# Antibody Fv substitutions at the interface with a conjugal transfer protein

Target, conjugal transfer protein: MNTYNNFTVKETNLLSIYMTGSKEGLLVAMNAALPFMEGEMRDFAARTLAKVGRMTEAEFTGLALYPADEV

Starting Fv, numbered sequentially along each chain: VH: QVQLLQSGAELVRPGSSVKISCKASGYTSTVASDHWVKQRPGQGLEWIGQIIPDFGLTHYNGNFRDKATLTADKSSSTAYMHLSSLTSEDSAVYFCARRPQGRVYFSYWGQGTLVTVSA VL: DIQMTQSPASLSVSVGETVTITCRASENIEKSLIWYQQKQGKSPQLLVYAASKLADGVPSRFSGSGSGTQYSLKINSLQSEDFGSYYCQHNFGLSYTFGAGTKLEIK

In silico complex, binder last:
């Protein structure tokens, strides 16, 4: 069954850049990256990060962050 | 097939610098990050650092902060590593590796570039 | 930076034996752990990611396990093609630090 935390395509694309094997690892990576982002992208990233931060590890693990296809 | 092709071997003198390139060919997934790895003869793998091309973000192993500089050219799908102030300790094979978006591991590796620093 | 302590540094074993290689992280890495195999003169090859997930095409005699700070790679019924070097790597946050490696040699 779906979780209550639906992410948009734009949000999942961002998370896939910083994806590790854990929620805490992703939070560390994105927080370190925020100062290097500009304007609207920084605001978007900060909101996405806050959304992830409100999830439990179980909810995060259930998130369908599909890997990019290898061709 | 995706391939990472690195520039050729370098024989250089102490105190000089070298720039190694790593070019992707074939159809590729969108890049999340490009990484560089050092391996001295008979030694283990040592992570140097990464670049996230979309943001120009670099992050380095502290041992390489004053040694390596990573850049990328998204339009040519090429990553670069510049090594400065070379000493004999820098003689090694250097690998590039690519992590596509959505992967947590290095999906593609270059063939390695041998750098020999000799007086 | 998170330190990775990999052991043993080398093993001399026979075909058919079972081998366990361990990695300890200086902090909880939340299963953000990868295992690579490297043959002499070649680039590393992925074996395991997310501590326990086997990469496509990797034989089932390989398995990864662990959580927190303690992780292991197990090779059951070692084959002649399994000799080489093995490395753990954490990918917690922005750093991708390797363990020192384990050289697996024929006894």
């Amino acid at each position: 069954m779906n979780t209550y935390n639906n992410f948009t395509v734009k949000e999942t694309n961002l998370l896939s850049i910083y994806m590790t094997g854990s929620k805490e690892g992703l939070l560390v990576a994105m927080n370190a990256a925020l100062p290097f982002m500009e304007g609207e992208m920084r605001d978007f990233a900060a909101r996405t990060l806050a959304k992830v931060g409100r999830m439990t590890e179980a909810e995060f693990t259930g998130l369908a962050l599909y890997p990019a296809d290898e061709v | 097939q995706v391939q990472l092709l690195q520039s050729g071997a370098e024989l250089v003198r102490p105190g000089s610098s070298v720039k190694i390139s790593c070019k992707a060919s074939g159809y590729t997934s969108t890049v999340a990050s490009d990484h560089w790895v050092k391996q001295r003869p008979g030694q283990g793998l040592e992570w140097i650092g990464q670049i996230i091309p979309d943001f120009g973000l670099t992050h380095y192993n502290g041992n390489f902060r004053d040694k390596a500089t990573l850049t990328a050219d998204k339009s040519s799908s090429t990553a670069y590593m510049h090594l400065s102030s070379l000493t004999s300790e820098d003689s090694a094979v250097y690998f590039c590796a690519r992590r596509p978006q959505g992967r947590v591991y290095f999906s593609y590796w270059g063939q390695g570039t041998l750098v020999t620093v000799s007086a | 930076d998170i330190q990775m302590t990999q052991s043993p540094a080398s093993l001399s074993v026979s075909v058919g034996e079972t081998v366990t290689i361990t990695c300890r992280a200086s902090e909880n890495i939340e299963k953000s752990l990868i295992w690579y195999q490297q043959k002499q003169g070649k680039s590393p090859q992925l074996l395991v990611y997310a501590a326990s997930k086997l990469a496509d095409g990797v034989p089932s005699r390989f398995s990864g396990s662990g959580s927190g700070t303690q992780y292991s790679l197990k090779i059951n019924s070692l084959q002649s093609e399994d000799f080489g070097s093995y490395y753990c790597q954490h990918n917690f946050g922005l750093s991708y630090t390797f363990g020192a490696g384990t050289k697996l040699e024929i006894k």

All structures and binding outcomes reported here were computed, and none was measured.

## CDR-L3 and CDR-H3

In silico, the affinity of the light-chain F92Y mutant improved greatly over that of the starting design. Phe92 in CDR-L3 had rested against target Glu24, Gly25 and Val28, and tyrosine kept the contacts with Gly25 and Val28. Elsewhere, heavy-chain Val31 gained target Asn13 and Ile17, while heavy-chain Phe55 exchanged target Tyr18 for Lys10. No hydrogen bond to the target appeared for the added hydroxyl, so the benefit may have been indirect. This mutant became the current lead.

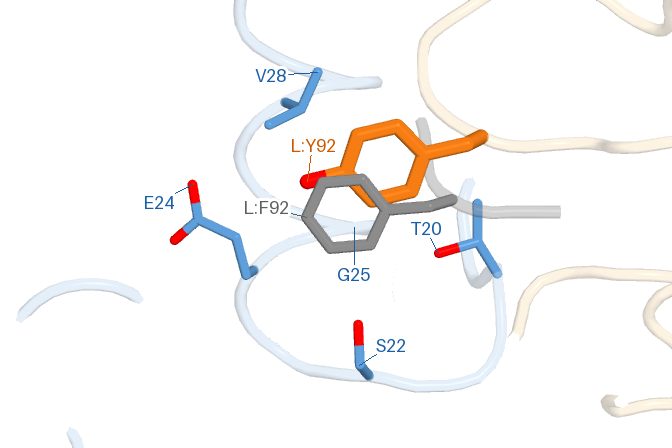
Light-chain F92Y, with the old side chain in gray, the new one in orange and target Thr20, Ser22, Glu24, Gly25 and Val28 in blue. Throughout, dashed lines are the polar contacts of just the one model drawn; the text counts only contacts that most of the models share.

The heavy-chain R103S mutant was expected to bind about as well as the current lead. Arg103 in CDR-H3 had only grazed target Ser16, and serine made no lasting contact. Although the Fv shifted on the target, the arginine appeared dispensable in this background. The substitution was not retained.

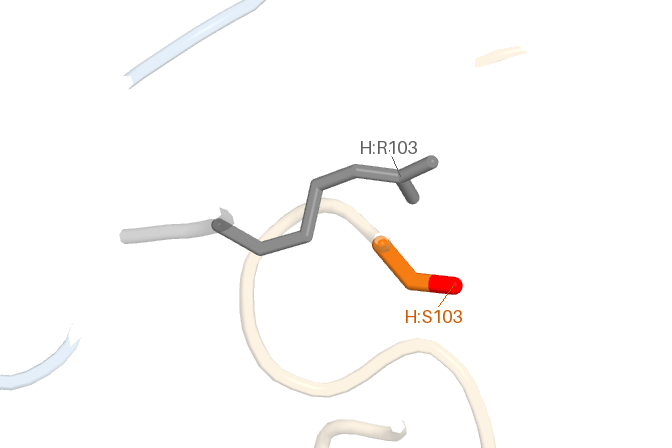
Heavy-chain R103S, with the old binder overlaid on the new pose and no target residue near enough to draw.

The affinity of the light-chain G93Q mutant was estimated to be lower than that of the current lead. Gly93 in CDR-L3 had lightly touched target Thr20, Gly25, Val28 and Ala29, whereas glutamine pressed against Val28. Firmer contact did not help, perhaps because the close approach to the target helix, or the loop's backbone shape, favored glycine.

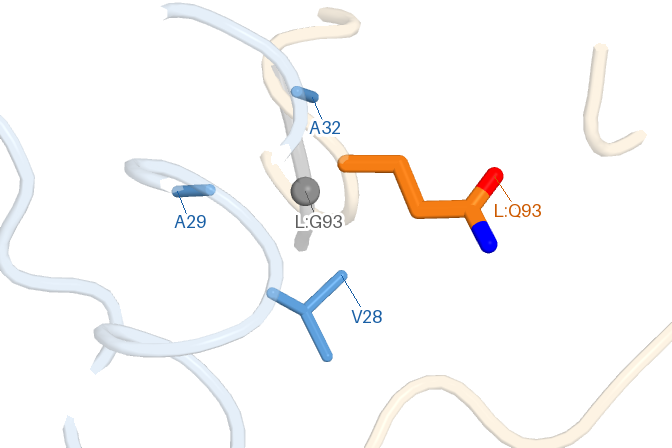
Light-chain G93Q beside target Val28, Ala29 and Ala32.

According to the model, heavy-chain R103Y likely diminished binding relative to the current lead. Arginine's marginal contact with target Ser16 gave way to tyrosine packing against target Ala68. Since serine had been tolerated, the cost probably came from accommodating a rigid ring beside this target loop, more than from losing the charge.

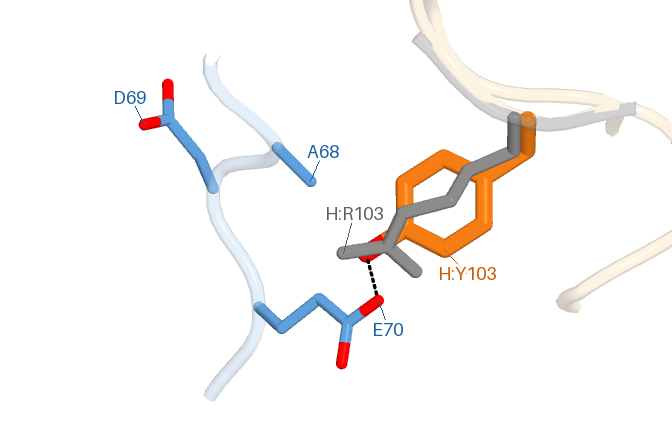
Heavy-chain R103Y beside target Ala68, Asp69 and Glu70.

For light-chain N91Y, the computed verdict was a loss against the current lead. Asn91 in CDR-L3 had brushed target Met19 and Thr20, and tyrosine settled against Thr20. Meanwhile, heavy-chain Val31 and Phe55 gave up the contacts they had gained with light-chain F92Y, suggesting that extra bulk here disturbed the fit elsewhere.

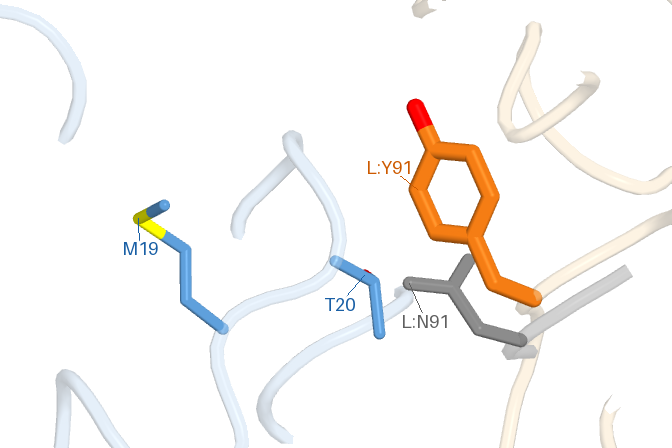
Light-chain N91Y with target Met19 and Thr20.

Benchmarked against the current lead, the light-chain G93D mutant ranked far lower for predicted binding. Of glycine's light contacts, aspartate kept only those with target Val28 and Ala29. As with glutamine, a side chain seemed unwelcome here, and placing a carboxylate beside nonpolar residues may have added a desolvation penalty.

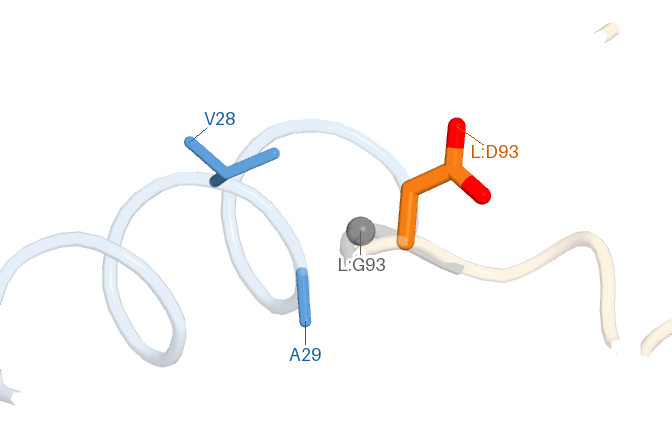
Light-chain G93D with target Val28 and Ala29.

In silico, the affinity of the light-chain N91P mutant declined relative to the current lead. Proline kept asparagine's faint contact with target Thr20 but not Met19. Heavy-chain Arg99 lost its hydrogen bond to the backbone of target Met19, although it gained packing against Ile17. The losses with both tyrosine and proline suggested that the small, polar asparagine helped to position the surrounding loops.

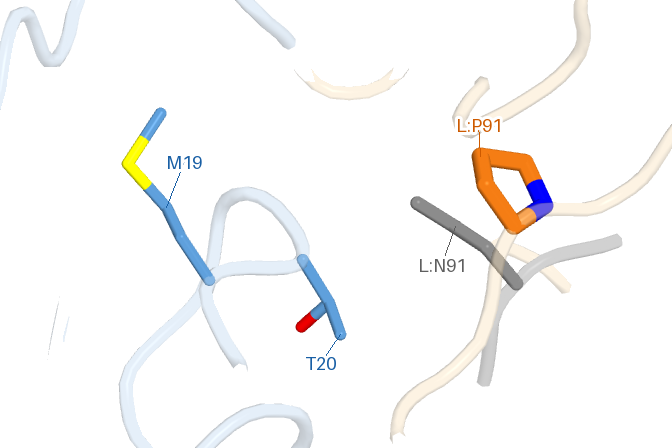
Light-chain N91P near target Met19 and Thr20.

The heavy-chain Q101G mutant was predicted to bind more tightly than the current lead. Gln101 in CDR-H3 had hydrogen-bonded to target Asn13 and leaned on Pro67, whereas glycine only skimmed Ser16, Ile17 and Pro67. However, heavy-chain Gly102 gained a backbone-to-backbone hydrogen bond with target Ser16, and heavy-chain Ile52 regained target Tyr18. Heavy-chain Arg99 traded its bond to target Met19 for packing against Ile17. Removing the side chain may have let the loop's backbone fit the target more closely. This mutant became the current lead.

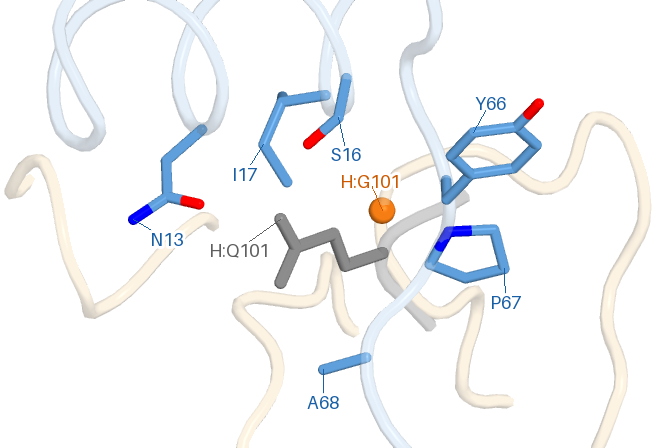
Heavy-chain Q101G among target Asn13, Ser16, Ile17, Tyr66, Pro67 and Ala68.

The affinity of the heavy-chain V104P mutant was estimated to be close to that of the current lead. Both residues lay against target Thr20 from this CDR-H3 position. Light-chain Asn91 gained packing and a backbone hydrogen bond with that threonine, while the losses included a salt bridge between heavy-chain Arg103 and target Glu70. These changes may have offset each other, and valine was kept.

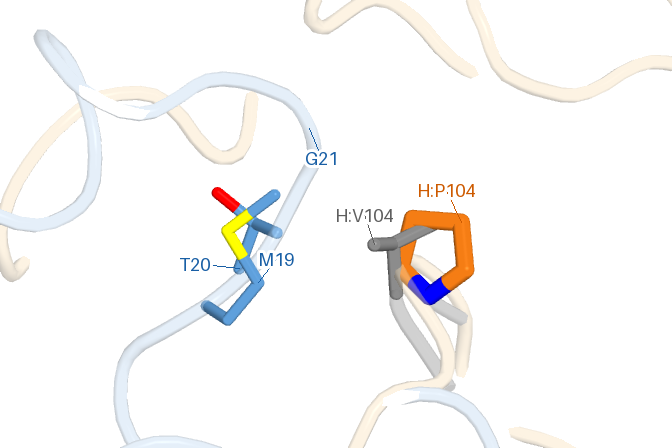
Heavy-chain V104P beside target Met19, Thr20 and Gly21.

## CDR-H1, CDR-L1 and the base of CDR-H3

The model indicated that heavy-chain Y27D combined with light-chain S32R likely left binding far weaker than in the current lead. In CDR-H1, aspartate lost tyrosine's slight contact with target Asp69. In CDR-L1, Ser32 had hydrogen-bonded to the backbone of target Thr20, whereas arginine merely grazed Met19 and Tyr66, and the Fv moved on the target. Repulsion between the aspartates and loss of the short serine bond were both plausible causes, but could not be separated.

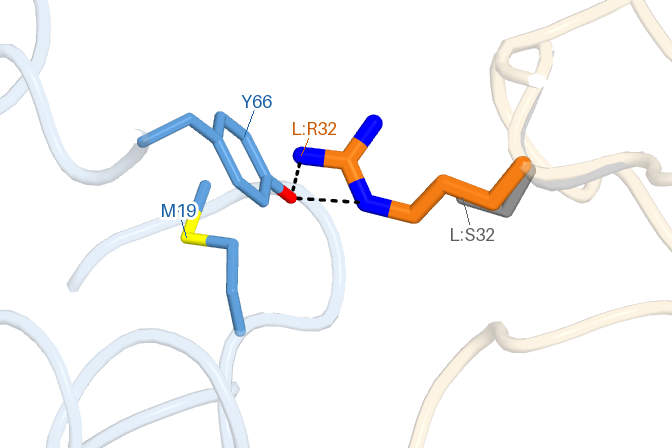
Light-chain S32R near target Met19 and Tyr66, with the old binder overlaid on the new pose.

Heavy-chain V31W returned a predicted loss against the current lead. Tryptophan contacted the same target residues as the CDR-H1 valine, Asn13 and Ile17. Heavy-chain Phe55 lost target Lys10, while heavy-chain Leu57 gained target Met41. The large ring thus found no new partner and may have fitted this helical surface less well than the compact valine.

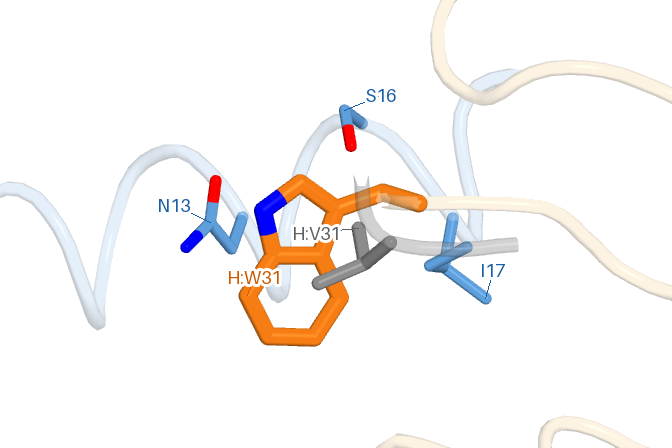
Heavy-chain V31W with target Asn13, Ser16 and Ile17.

Compared with the current lead, the mutant carrying heavy-chain Y27E and R99F ranked lower for modelled binding. Tyr27 had lightly touched target Asp69, and Arg99 in CDR-H3 had both rested on target Ile17 and hydrogen-bonded to its backbone. Neither replacement held a stable contact, and the binding orientation changed. Phenylalanine's inability to donate that hydrogen bond may have mattered, as may another acidic residue near target Asp69, but neither substitution was tested alone.

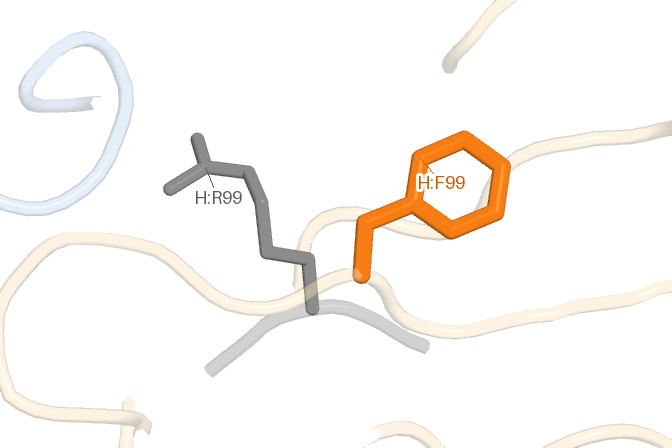
Heavy-chain R99F, with the old binder superimposed on the new pose and no target residue close enough to show.

In silico, the affinity of the heavy-chain T30S mutant was on par with that of the current lead. Thr30 in CDR-H1 had contacted target Ala68, while serine, shorter by a methyl group, had no consistent partner. That contact apparently contributed little, and the substitution was not carried forward.

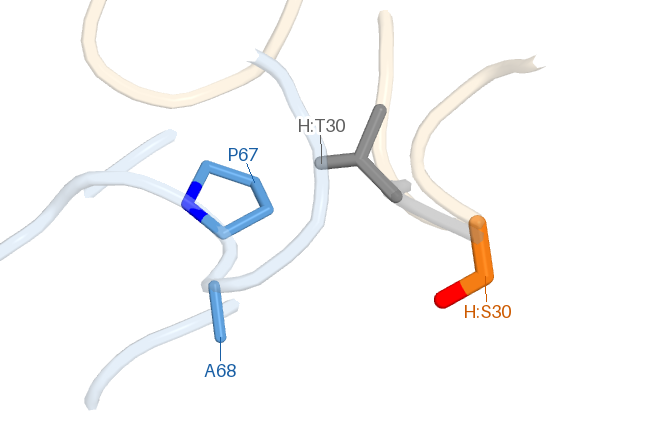
Heavy-chain T30S near target Pro67 and Ala68.

The mutant combining heavy-chain A32F with light-chain E30L was expected to bind more strongly than the current lead. Phenylalanine in CDR-H1, like alanine, only brushed target Ile17, and leucine in CDR-L1 lay against target Glu24 as glutamate had. Elsewhere, target Ala68 gained packing from heavy-chain Ser29 and a backbone-to-backbone hydrogen bond with heavy-chain Gly101. Heavy-chain Arg103 added a salt bridge to target Asp69, while light-chain Tyr92 lost target Gly25. Relief of repulsion between the glutamates and a closer hold on the target's C-terminal loop may both have helped, although neither substitution could be credited separately. This mutant became the current lead.

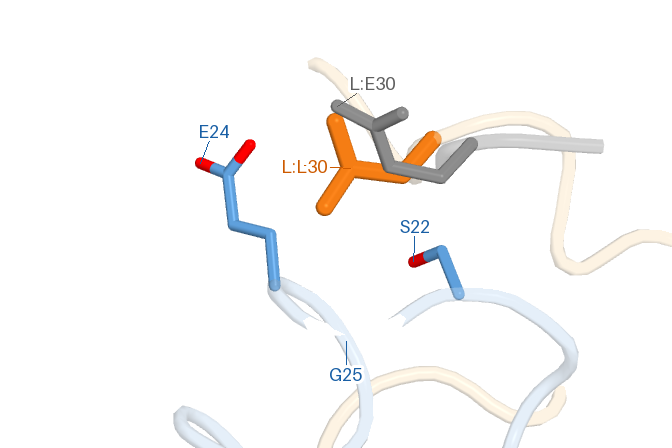
Light-chain E30L beside target Ser22, Glu24 and Gly25.

## CDR-H2

The affinity of the heavy-chain L57F mutant was estimated to fall below that of the current lead. Leu57 had rested on target Met37, and phenylalanine also reached Tyr18 and Met41. However, heavy-chain His59 lost target Phe36, and heavy-chain Arg99 lost a hydrogen bond to the backbone of target Ser16. The ring appeared to make its extra contacts at the expense of existing ones.

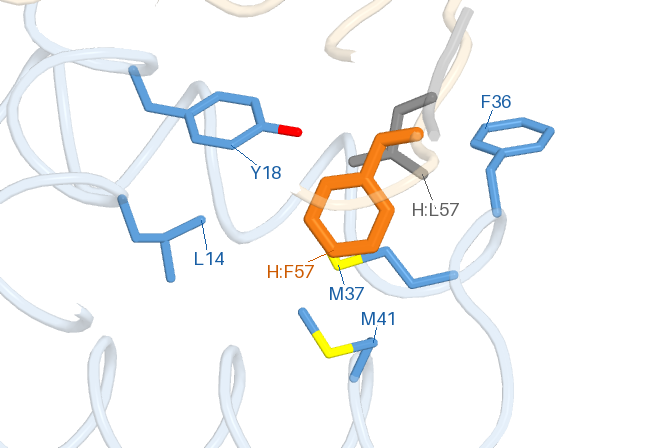
Heavy-chain L57F among target Leu14, Tyr18, Phe36, Met37 and Met41.

By the model's account, heavy-chain L57G together with heavy-chain R103V likely reduced binding relative to the current lead. Glycine lost leucine's contact with target Met37. Arg103 by now lay against target Pro67 and formed salt bridges with Asp69 and Glu70, whereas valine only skimmed Met19. Either loss could have been responsible, since the earlier tolerance of serine came from a background in which this arginine had no such bridges.

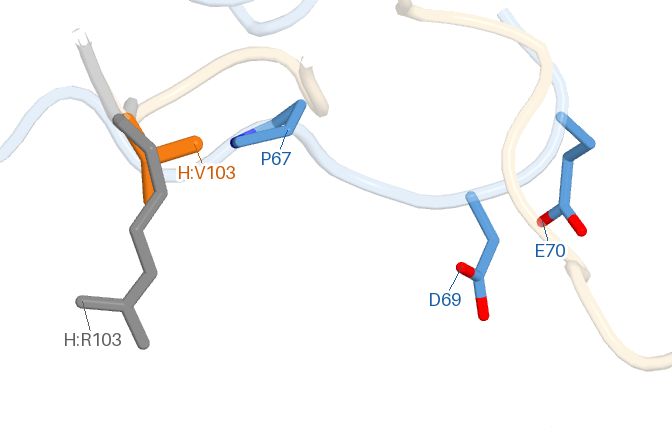
Heavy-chain R103V with target Pro67, Asp69 and Glu70.

For heavy-chain L57I, the predicted verdict was a loss against the current lead. Isoleucine contacted target Met37 as leucine had, and light-chain Tyr92 regained target Gly25, so the contacts did not explain the decline. Together with the other substitutions here, the result suggested a preference for leucine's particular shape.

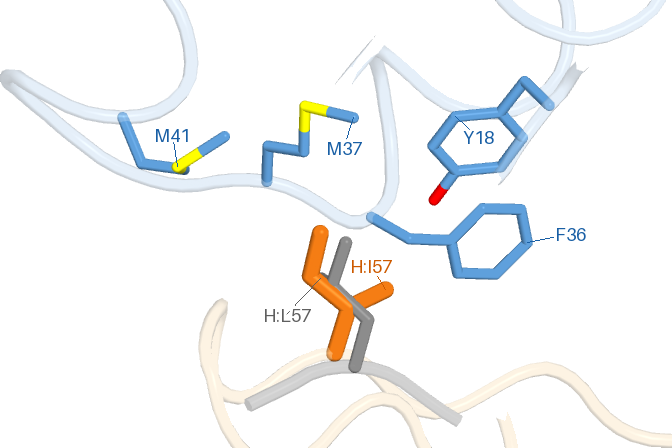
Heavy-chain L57I beside target Tyr18, Phe36, Met37 and Met41.

## The whole interface

The best design overall carried light-chain E30L and F92Y with heavy-chain A32F and Q101G. It ranked far above the starting Fv for predicted binding, and its interface was modelled with confidence.

Final Fv: VH: QVQLLQSGAELVRPGSSVKISCKASGYTSTVFSDHWVKQRPGQGLEWIGQIIPDFGLTHYNGNFRDKATLTADKSSSTAYMHLSSLTSEDSAVYFCARRPGGRVYFSYWGQGTLVTVSA VL: DIQMTQSPASLSVSVGETVTITCRASENILKSLIWYQQKQGKSPQLLVYAASKLADGVPSRFSGSGSGTQYSLKINSLQSEDFGSYYCQHNYGLSYTFGAGTKLEIK

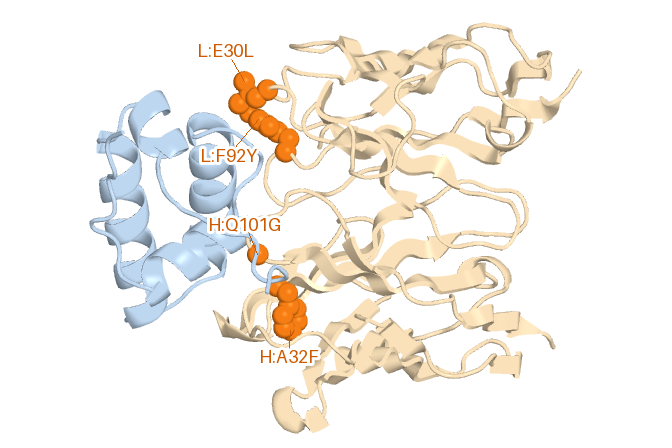
The final complex, with the target in pale blue, the binder in pale orange and side chains that differ from the start as orange spheres.

Against the target's helices, the predictions favored nonpolar and aromatic side chains of well-matched size. Heavy-chain Val31, Ile52 and Phe55 covered the surface around target Asn13, Ile17 and Tyr18, and heavy-chain Leu57 met target Met37. Heavy-chain His59 and light-chain Leu94 engaged target Tyr18 and Phe36. Beside target Val28, tyrosine was strongly preferred to phenylalanine at light-chain position 92. Light-chain Leu30, facing target Glu24, and heavy-chain Phe32 were favored as a pair.

In CDR-H3, the predictions favored backbone hydrogen bonding and complementary charge. Heavy-chain Gly101 and Gly102 bonded to the backbone of target Ala68 and Ser16, and heavy-chain Arg99 to that of target Ser16 and Ile17. Heavy-chain Arg103 paired with target Asp69 and Glu70, although the value of those bridges was never isolated. Compact valine or proline at heavy-chain position 104 suited target Thr20.

The predictions argued against replacing light-chain Gly93, especially with aspartate, against altering light-chain Asn91 or heavy-chain Leu57, and against large rings at heavy-chain positions 31 and 103. Acidic residues at heavy-chain position 27, phenylalanine at heavy-chain position 99 and arginine at light-chain position 32 were also disfavored, though tested only in pairs. Overall, the modelled target rewarded a close fit across the loops more than added contact at any single position.